The target is the RNA polymerase sigma factor SigI of Acetivibrio saccincola, possibly just one domain of it: MYPDIINESVEKNKDNEEELAEHRRLELQQLKEQLKEWEIHFFDLIKESPKQESARLMVSQVVRFILSRRGMLEKTKESKTLPMDEIEKYLKIPRKKIETVQKYIIAVLLICTGDFHLIKEHVNFINGM

The starting design is a 68-residue minibinder: QTEEDKELAKMIKYLAALFIIARIEDLGDDDIDDDILDDFFDWDDDEDGRRLKRIIRRALRRRRRRRA

A model of the two together, with the target as the first chain:
């Protein structure tokens, strides 16, 4: 067996890793473009990241509530705003509390409902590290 | 609080690290240092926050080594 054959196999493995990284970058770019339609940037999400477990659970409750109600996600996307009256009425969460993480909730909604499979896998990998 | 809420909350916790890594790749790592990252993440009282800071710092060191 000659070195050229070995090098070709190694280069194919590098190409696969680069291809996966390229697909992840494309997914992140798609997410970035969808977020721009909401006037949201990644920096906004860093600033609004819920730092305490209670805030993260609240974001989870709001996301799951919106996804559980027929037509509510679609109305949210059309209006470009969260359904604050419904969230306050049903979940009994103060509007001001939701507003502090509003952009983050929108980002989670987009990730959960869009074709962002590599982003979700990458988050799970970071969680496992 | 249900188990579904707890599972989604774990994803929510680590999404912030993803957004920071994506911004580093867009802007380069020369504009971001440890002091700037500490200003954006006030998670010093949380072991998961300290873990996230380590993951991000590791990514920054790897990028700096490749660019040097």
């Amino acid at each position: 067996m000659y070195p050229d054959i070995i090098n070709e196999s190694v280069e194919k493995n590098k190409d696969n890793e680069e291809e996966l990284a390229e697909h992840r970058r494309l997914e992140l770019q798609q997410l970035k473009e969808q977020l721009k339609e909401w006037e949201i940037h990644f920096f906004d999400l860093i600033k609004e990241s819920p730092k305490q477990e209670s805030a993260r659970l609240m974001v989870s409750q709001v996301v799951r509530f919106i996804l559980s109600r027929r037509g509510m996600l679609e109305k949210t996307k059309e209006s470009k705003t969260l359904p604050m009256d419904e969230i306050e009425k049903y979940l009994k969460i103060p509007r001001k509390k939701i507003e502090t993480v509003q952009k983050y909730i929108i980002a989670v909604l987009l990730i959960c409902t869009g074709d962002f499979h590599l982003i979700k896998e990458h988050v799970n990998f970071i969680n496992g590290m | 609080q249900t188990e579904e809420d707890k599972e989604l909350a774990k994803m929510i916790k680590y999404l912030a690290a993803l957004f920071i890594i994506a911004r580093i790749e867009d802007l380069g790592d020369d504009d971001i240092d440890d002091d700037i990252l500490d200003d954006f993440f006030d998670w010093d009282d949380d072991e998961d926050g300290r873990r996230l800071k380590r993951i991000i710092r590791r990514a920054l060191r790897r990028r700096r080594r490749r660019r040097a």

The site is mostly helical. The binder's first helix lies across hydrophobic target residues, including L28, F42, L45, Y104, I111 and V123, bordered by the basic K32, R56 and R64. A binder loop reaches the target's I46 and K51. All structures and changes in binding described here are computed, and none is measured.

Trial 1. The binder's L15 touches the target's I111 and V123, A16 hydrogen-bonds through the backbone to Y104, and R51 meets N127 and M129. What does L15I/A16N/R51M do to affinity?

Prediction: It reduces it, and the starting sequence remains the working design. No reliable bound structure emerges, and no single substitution can be blamed.

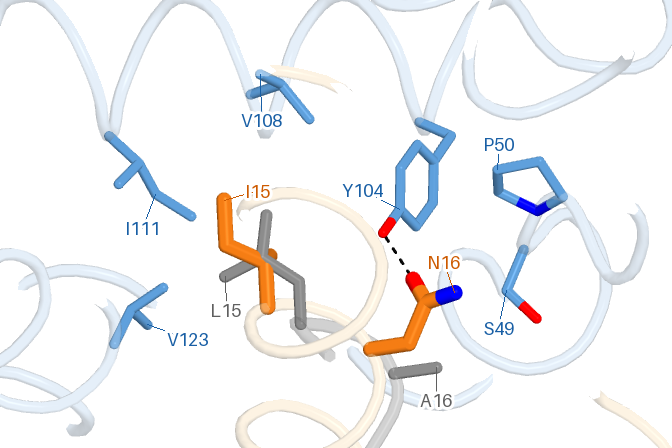
L15I and A16N near the target's Y104, I111 and V123, with old side chains gray, new ones orange and target residues blue. Throughout, dashed lines are the polar contacts of just the one model drawn; only those that persist from model to model count as bonds in the text.

Trial 2. D31, in the binder's loop, has no lasting contact with the target. How would binding shift with D31E?

Prediction: It would probably strengthen, and D31E is carried forward. Glutamate makes no lasting contact either, so the interface does not explain the gain.

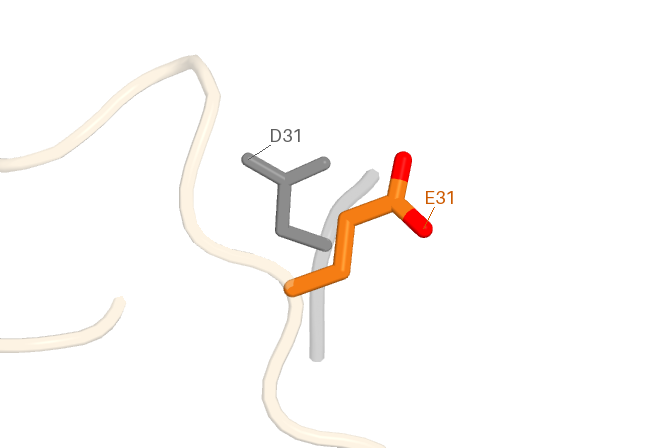
D31E, with no target residue close enough to draw.

Trial 3. M11, on the first helix, rests against the target's K120 and V123. Does M11Q make the binder stickier?

Prediction: No, much less sticky, so it is dropped. The binder cannot be placed with confidence. Glutamine is similar in length but polar, suggesting that this spot needs hydrophobic contact.

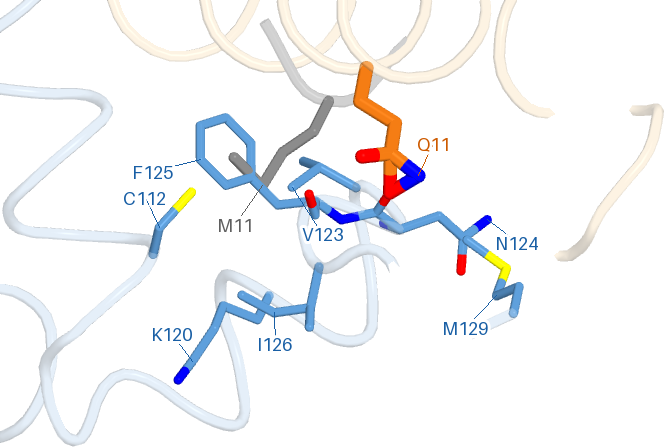
M11Q near the target's K120, V123 and F125.

Trial 4. Further along that helix, F19 sits among the target's F42, L45, Y104 and I111. Should F19W be avoided?

Prediction: Yes, binding drops sharply, and F19 stays. No convincing complex forms. Tryptophan's double ring may be too large for this hydrophobic pocket.

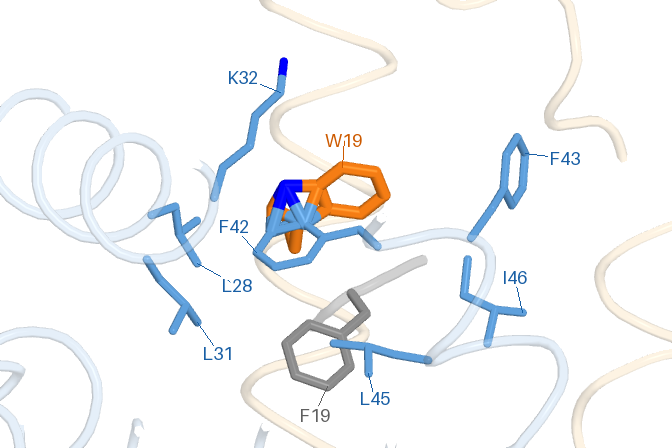
F19W near the target's F42, L45 and I46.

Trial 5. The first helix's Y14 touches the target's I126 and hydrogen-bonds to N127. Does Y14R leave the target bound more firmly than the working design does?

Prediction: Yes, more firmly, and it is kept. Arginine retains the bond to N127 and lies against V123, while the binder's loop gains contacts with I46, S49 and K51 and loses a salt bridge to R56. A long, flexible hydrogen-bond donor may suit this edge better than a ring.

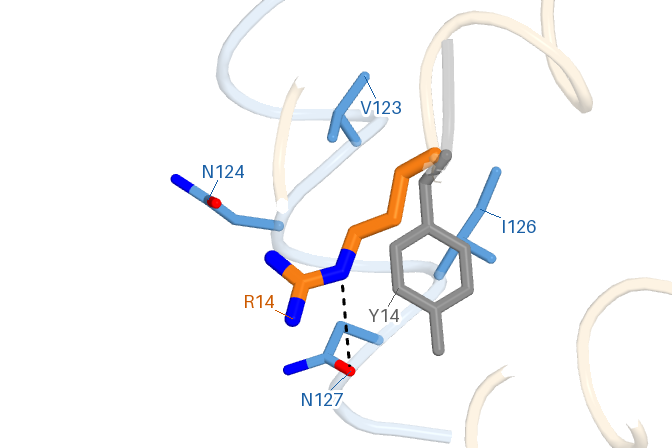
Y14R beside the target's V123, I126 and N127.

Trial 6. The loop residue D26 forms a salt bridge with the target's K32. What does D26E do to affinity?

Prediction: It reduces it greatly, so D26 stays. Glutamate only grazes K32, and the binder's second helix loses contacts with N127 and M129. The charge is unchanged, so the salt bridge seems to depend on aspartate's shorter reach.

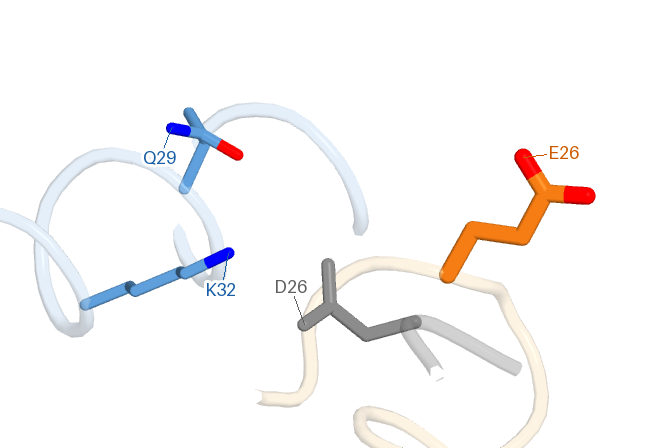
D26E near the target's Q29 and K32.

Trial 7. F19 still occupies the pocket formed by the target's F42, L45, Y104 and I111. How would binding shift with F19I?

Prediction: It would likely weaken a great deal, and F19I is discarded. The binder finds no dependable position. Isoleucine is hydrophobic, but probably too short to fill the pocket.

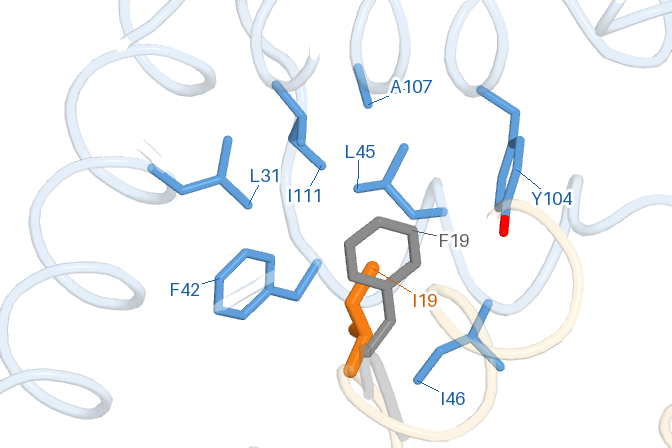
F19I among the target's F42, L45, Y104 and I111.

Trial 8. On the first helix, D5 bonds to the target's S60 and R64, I12 touches P50, R56, V59, S60 and Y104, and A16 has a backbone hydrogen bond with Y104. Does D5E/I12F/A16D make the binder stickier?

Prediction: Yes, stickier, and all three are carried forward. The binder shifts: F12 meets the target's P50, R56, V59 and Y104, D16 hydrogen-bonds to S49 and Y104, and E4 leaves R64 for N127. E5 ends up by the like-charged E53. The larger ring and new hydrogen bonds may outweigh that repulsion, though their effects cannot be separated.

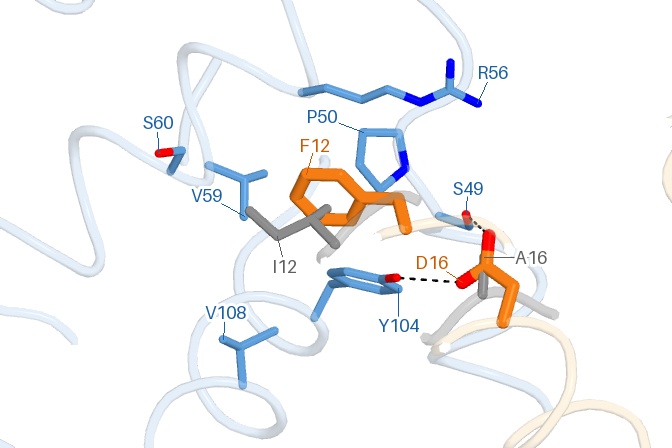
I12F and A16D near the target's S49, P50, V59 and Y104.

Trial 9. F12 lies against the target's P50, R56, V59 and Y104, while the loop's D39 just brushes K51. Should F12N/D39Y be avoided?

Prediction: Yes, binding drops steeply, and the pair is rejected. N12 hydrogen-bonds to the target's S49 and Y104 but loses V59, Y39 still only brushes K51, and E4 lets go of N127. Lost hydrophobic bulk at 12 is a plausible cause, though D39Y may contribute.

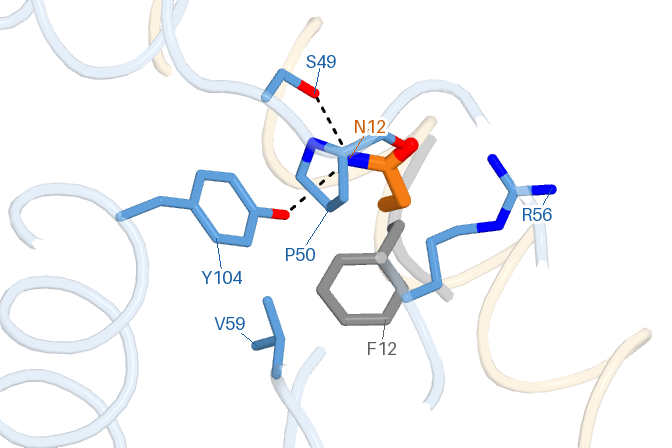
F12N near the target's S49, V59 and Y104.

Trial 10. E4 hydrogen-bonds to the target's N127, F12 sits between P50, V59 and Y104, and D26 pairs with K32. Does E4A/F12I/D26K leave the target bound more firmly?

Prediction: No, far less firmly, and none is kept. No trustworthy arrangement is found. Removing a hydrogen-bonding group, shrinking position 12 and putting a positive charge near the target's K32 could each hurt.

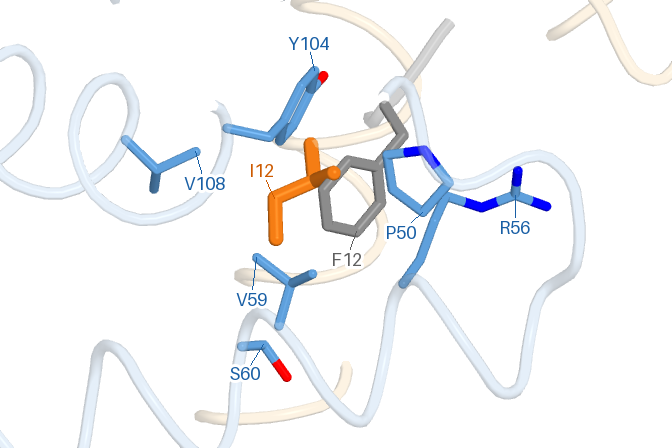
F12I near the target's P50, V59 and Y104.

Trial 11. M11 now touches the target's F125 and M129, and F12 still meets P50, R56, V59 and Y104. What does M11F/F12I do to affinity?

Prediction: It reduces it substantially, so both are dropped. F11 touches the target's V123 instead, I12 resumes its earlier contacts, and the binder shifts, losing hydrogen bonds to E53 and N127. The original pair may be needed to hold the helix in its newer position.

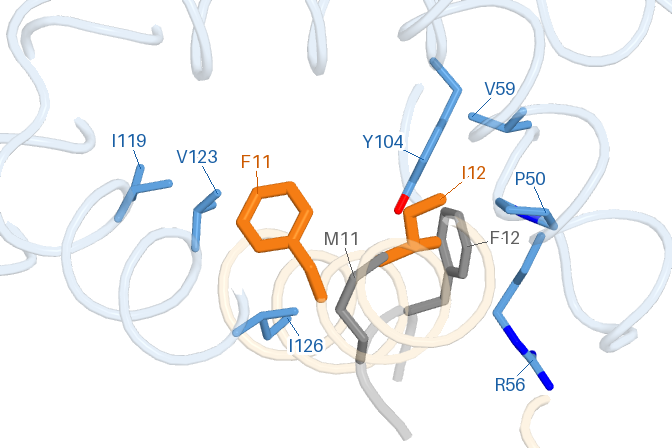
F12I and M11F near the target's V59, Y104 and V123.

Trial 12. The first helix's L8 contacts the target's R56, L57, S60 and I126, and the second helix's L52 skims H122. How would binding shift with L8I/L52Q?

Prediction: It would likely weaken, and the working design stands. I8 keeps R56 and gains M129 but loses the rest, while Q52 has no stable contact. Branching nearer the backbone may fit poorly at 8, though that change is not isolated.

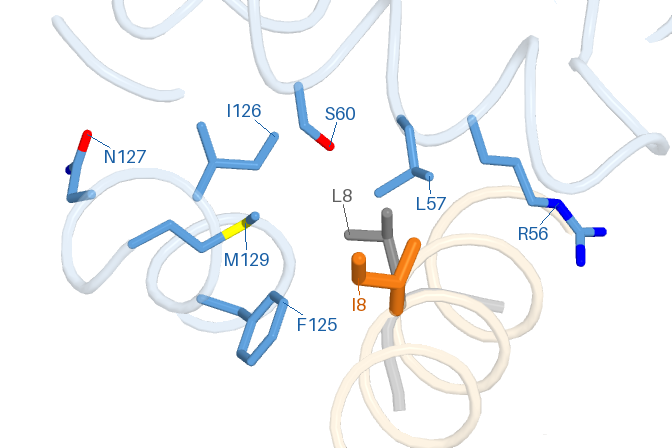
L8I near the target's R56, L57, I126 and M129.

Trial 13. F19 fills its pocket in the target, and the loop's D35 makes no regular contact. Does F19I/D35E make the binder stickier?

Prediction: No, less sticky, so neither is kept. I19 reaches the target's F42 and L45 but not Y104 or I111, E35 stays clear, and D26 loses its salt bridge. As in trial 7, the pocket is probably underfilled.

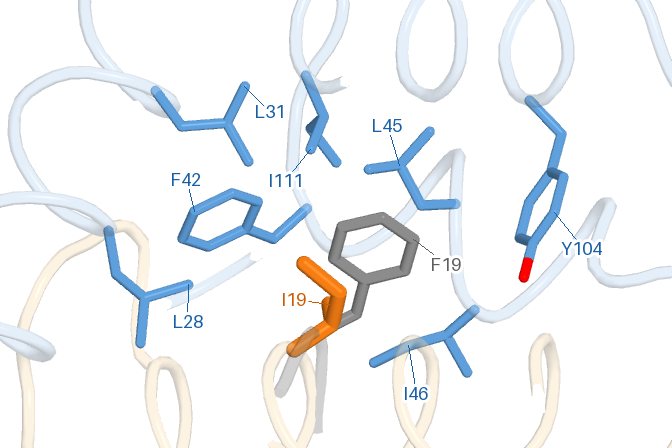
F19I with the target's F42, L45, Y104 and I111.

Trial 14. E4, near the start of the first helix, hydrogen-bonds to the target's N127. Should E4R be avoided?

Prediction: Yes, binding drops, and E4 stays. Arginine bonds to the target's S60 instead and comes close to R64. The lost link to N127 and repulsion between the two arginines are likely reasons.

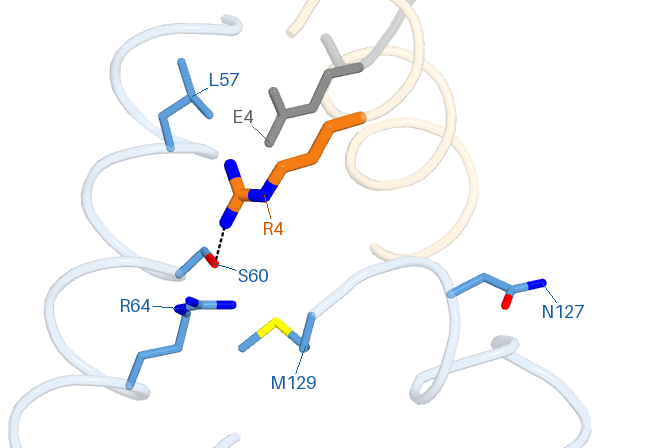
E4R near the target's S60, R64 and N127.

Trial 15. L8 touches the target's R56, L57, S60 and I126, and F12 touches P50, R56, V59 and Y104. Does L8W/F12W leave the target bound more firmly?

Prediction: No, less firmly, and the pair is set aside. W12 keeps the same neighbors, W8 trades R56 and L57 for M129, and hydrogen bonds to the target's E53 and N127 disappear. Two bulky rings may nudge the end of the helix out of place.

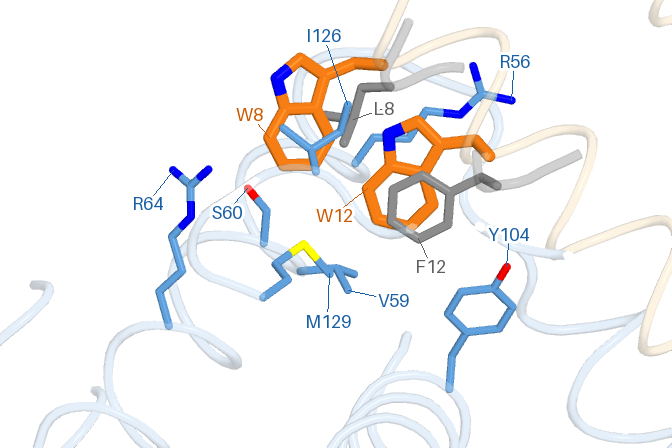
F12W and L8W near the target's V59, S60, Y104 and I126.

Trial 16. K13, on the first helix, makes only glancing contact with the target's R56. What does K13E do to affinity?

Prediction: It reduces it, so K13 stays. Despite its opposite charge, glutamate hardly reaches R56 either. Contacts with the target's R56, F42 and I46 are lost elsewhere, for no evident reason.

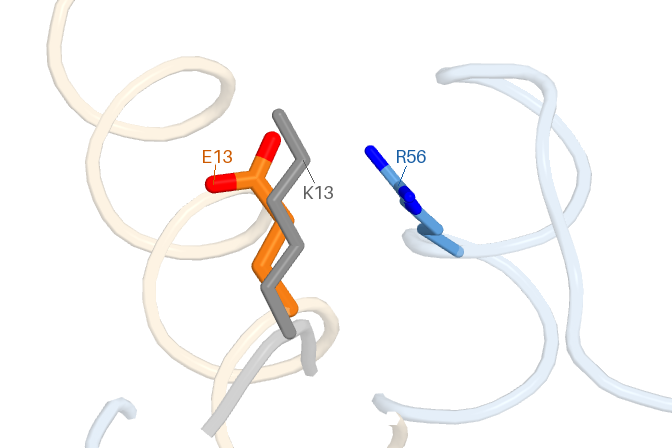
K13E near the target's R56.

Trial 17. A22, late in the first helix, touches the target's L28 and F42, while the loop's I32 has no persistent contact. How would binding shift with A22E/I32L?

Prediction: It would probably strengthen, and both are kept. E22 retains those neighbors and adds a salt bridge to the target's R25 and a hydrogen bond to Q29. L32 stays out of contact. Glutamate's reach to the polar rim is the likelier explanation, although it is not tested alone.

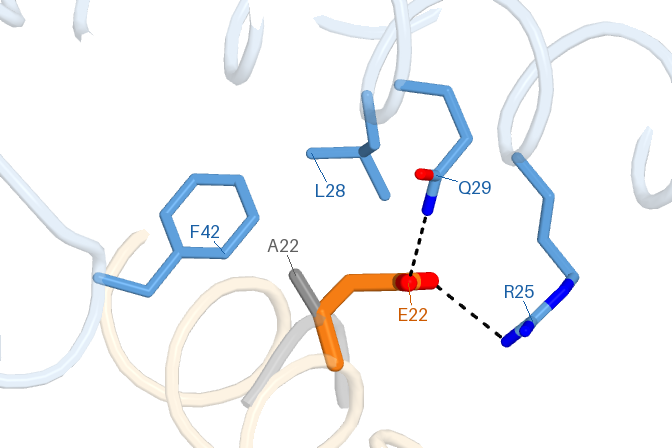
A22E among the target's R25, L28, Q29 and F42.

The best design combines D5E, I12F, Y14R, A16D, A22E, D31E and I32L. It is predicted to bind far better than the start, with a confidently modelled interface: QTEEEKELAKMFKRLDALFIIERIEDLGDDELDDDILDDFFDWDDDEDGRRLKRIIRRALRRRRRRRA

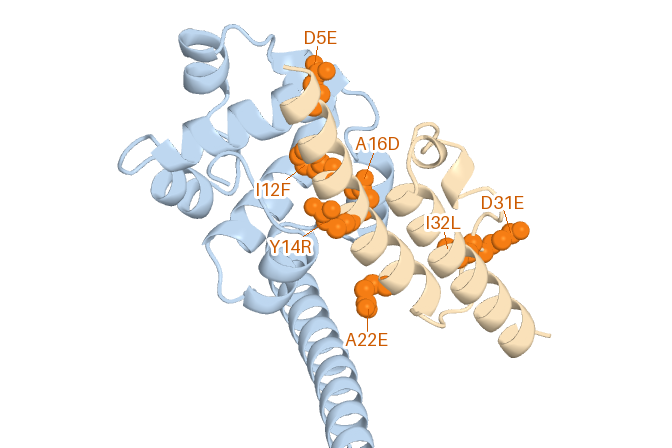
The whole final complex, with the target pale blue, the binder pale orange and side chains that differ from the start as orange spheres.

The predictions favor a helix with a closely fitted hydrophobic face. The clearest needs are phenylalanine at binder position 19, in the pocket of the target's F42, L45, Y104 and I111, and methionine rather than glutamine at 11. Leucine at 8 and 15 and phenylalanine at 12 complete that face, though they are tested only in combinations.

Around it, the predictions favor polar side chains of the proper reach: E4 for the target's N127, R14 for the V123 backbone, D26 for K32 and, on evidence from combined substitutions, D16 for S49 and Y104 and E22 for R25 and Q29. They argue against a bulkier or shorter side chain at binder position 19, a longer acid at 26, a positive charge at 4, and an acid at 13, even though the target's R56 lies nearby.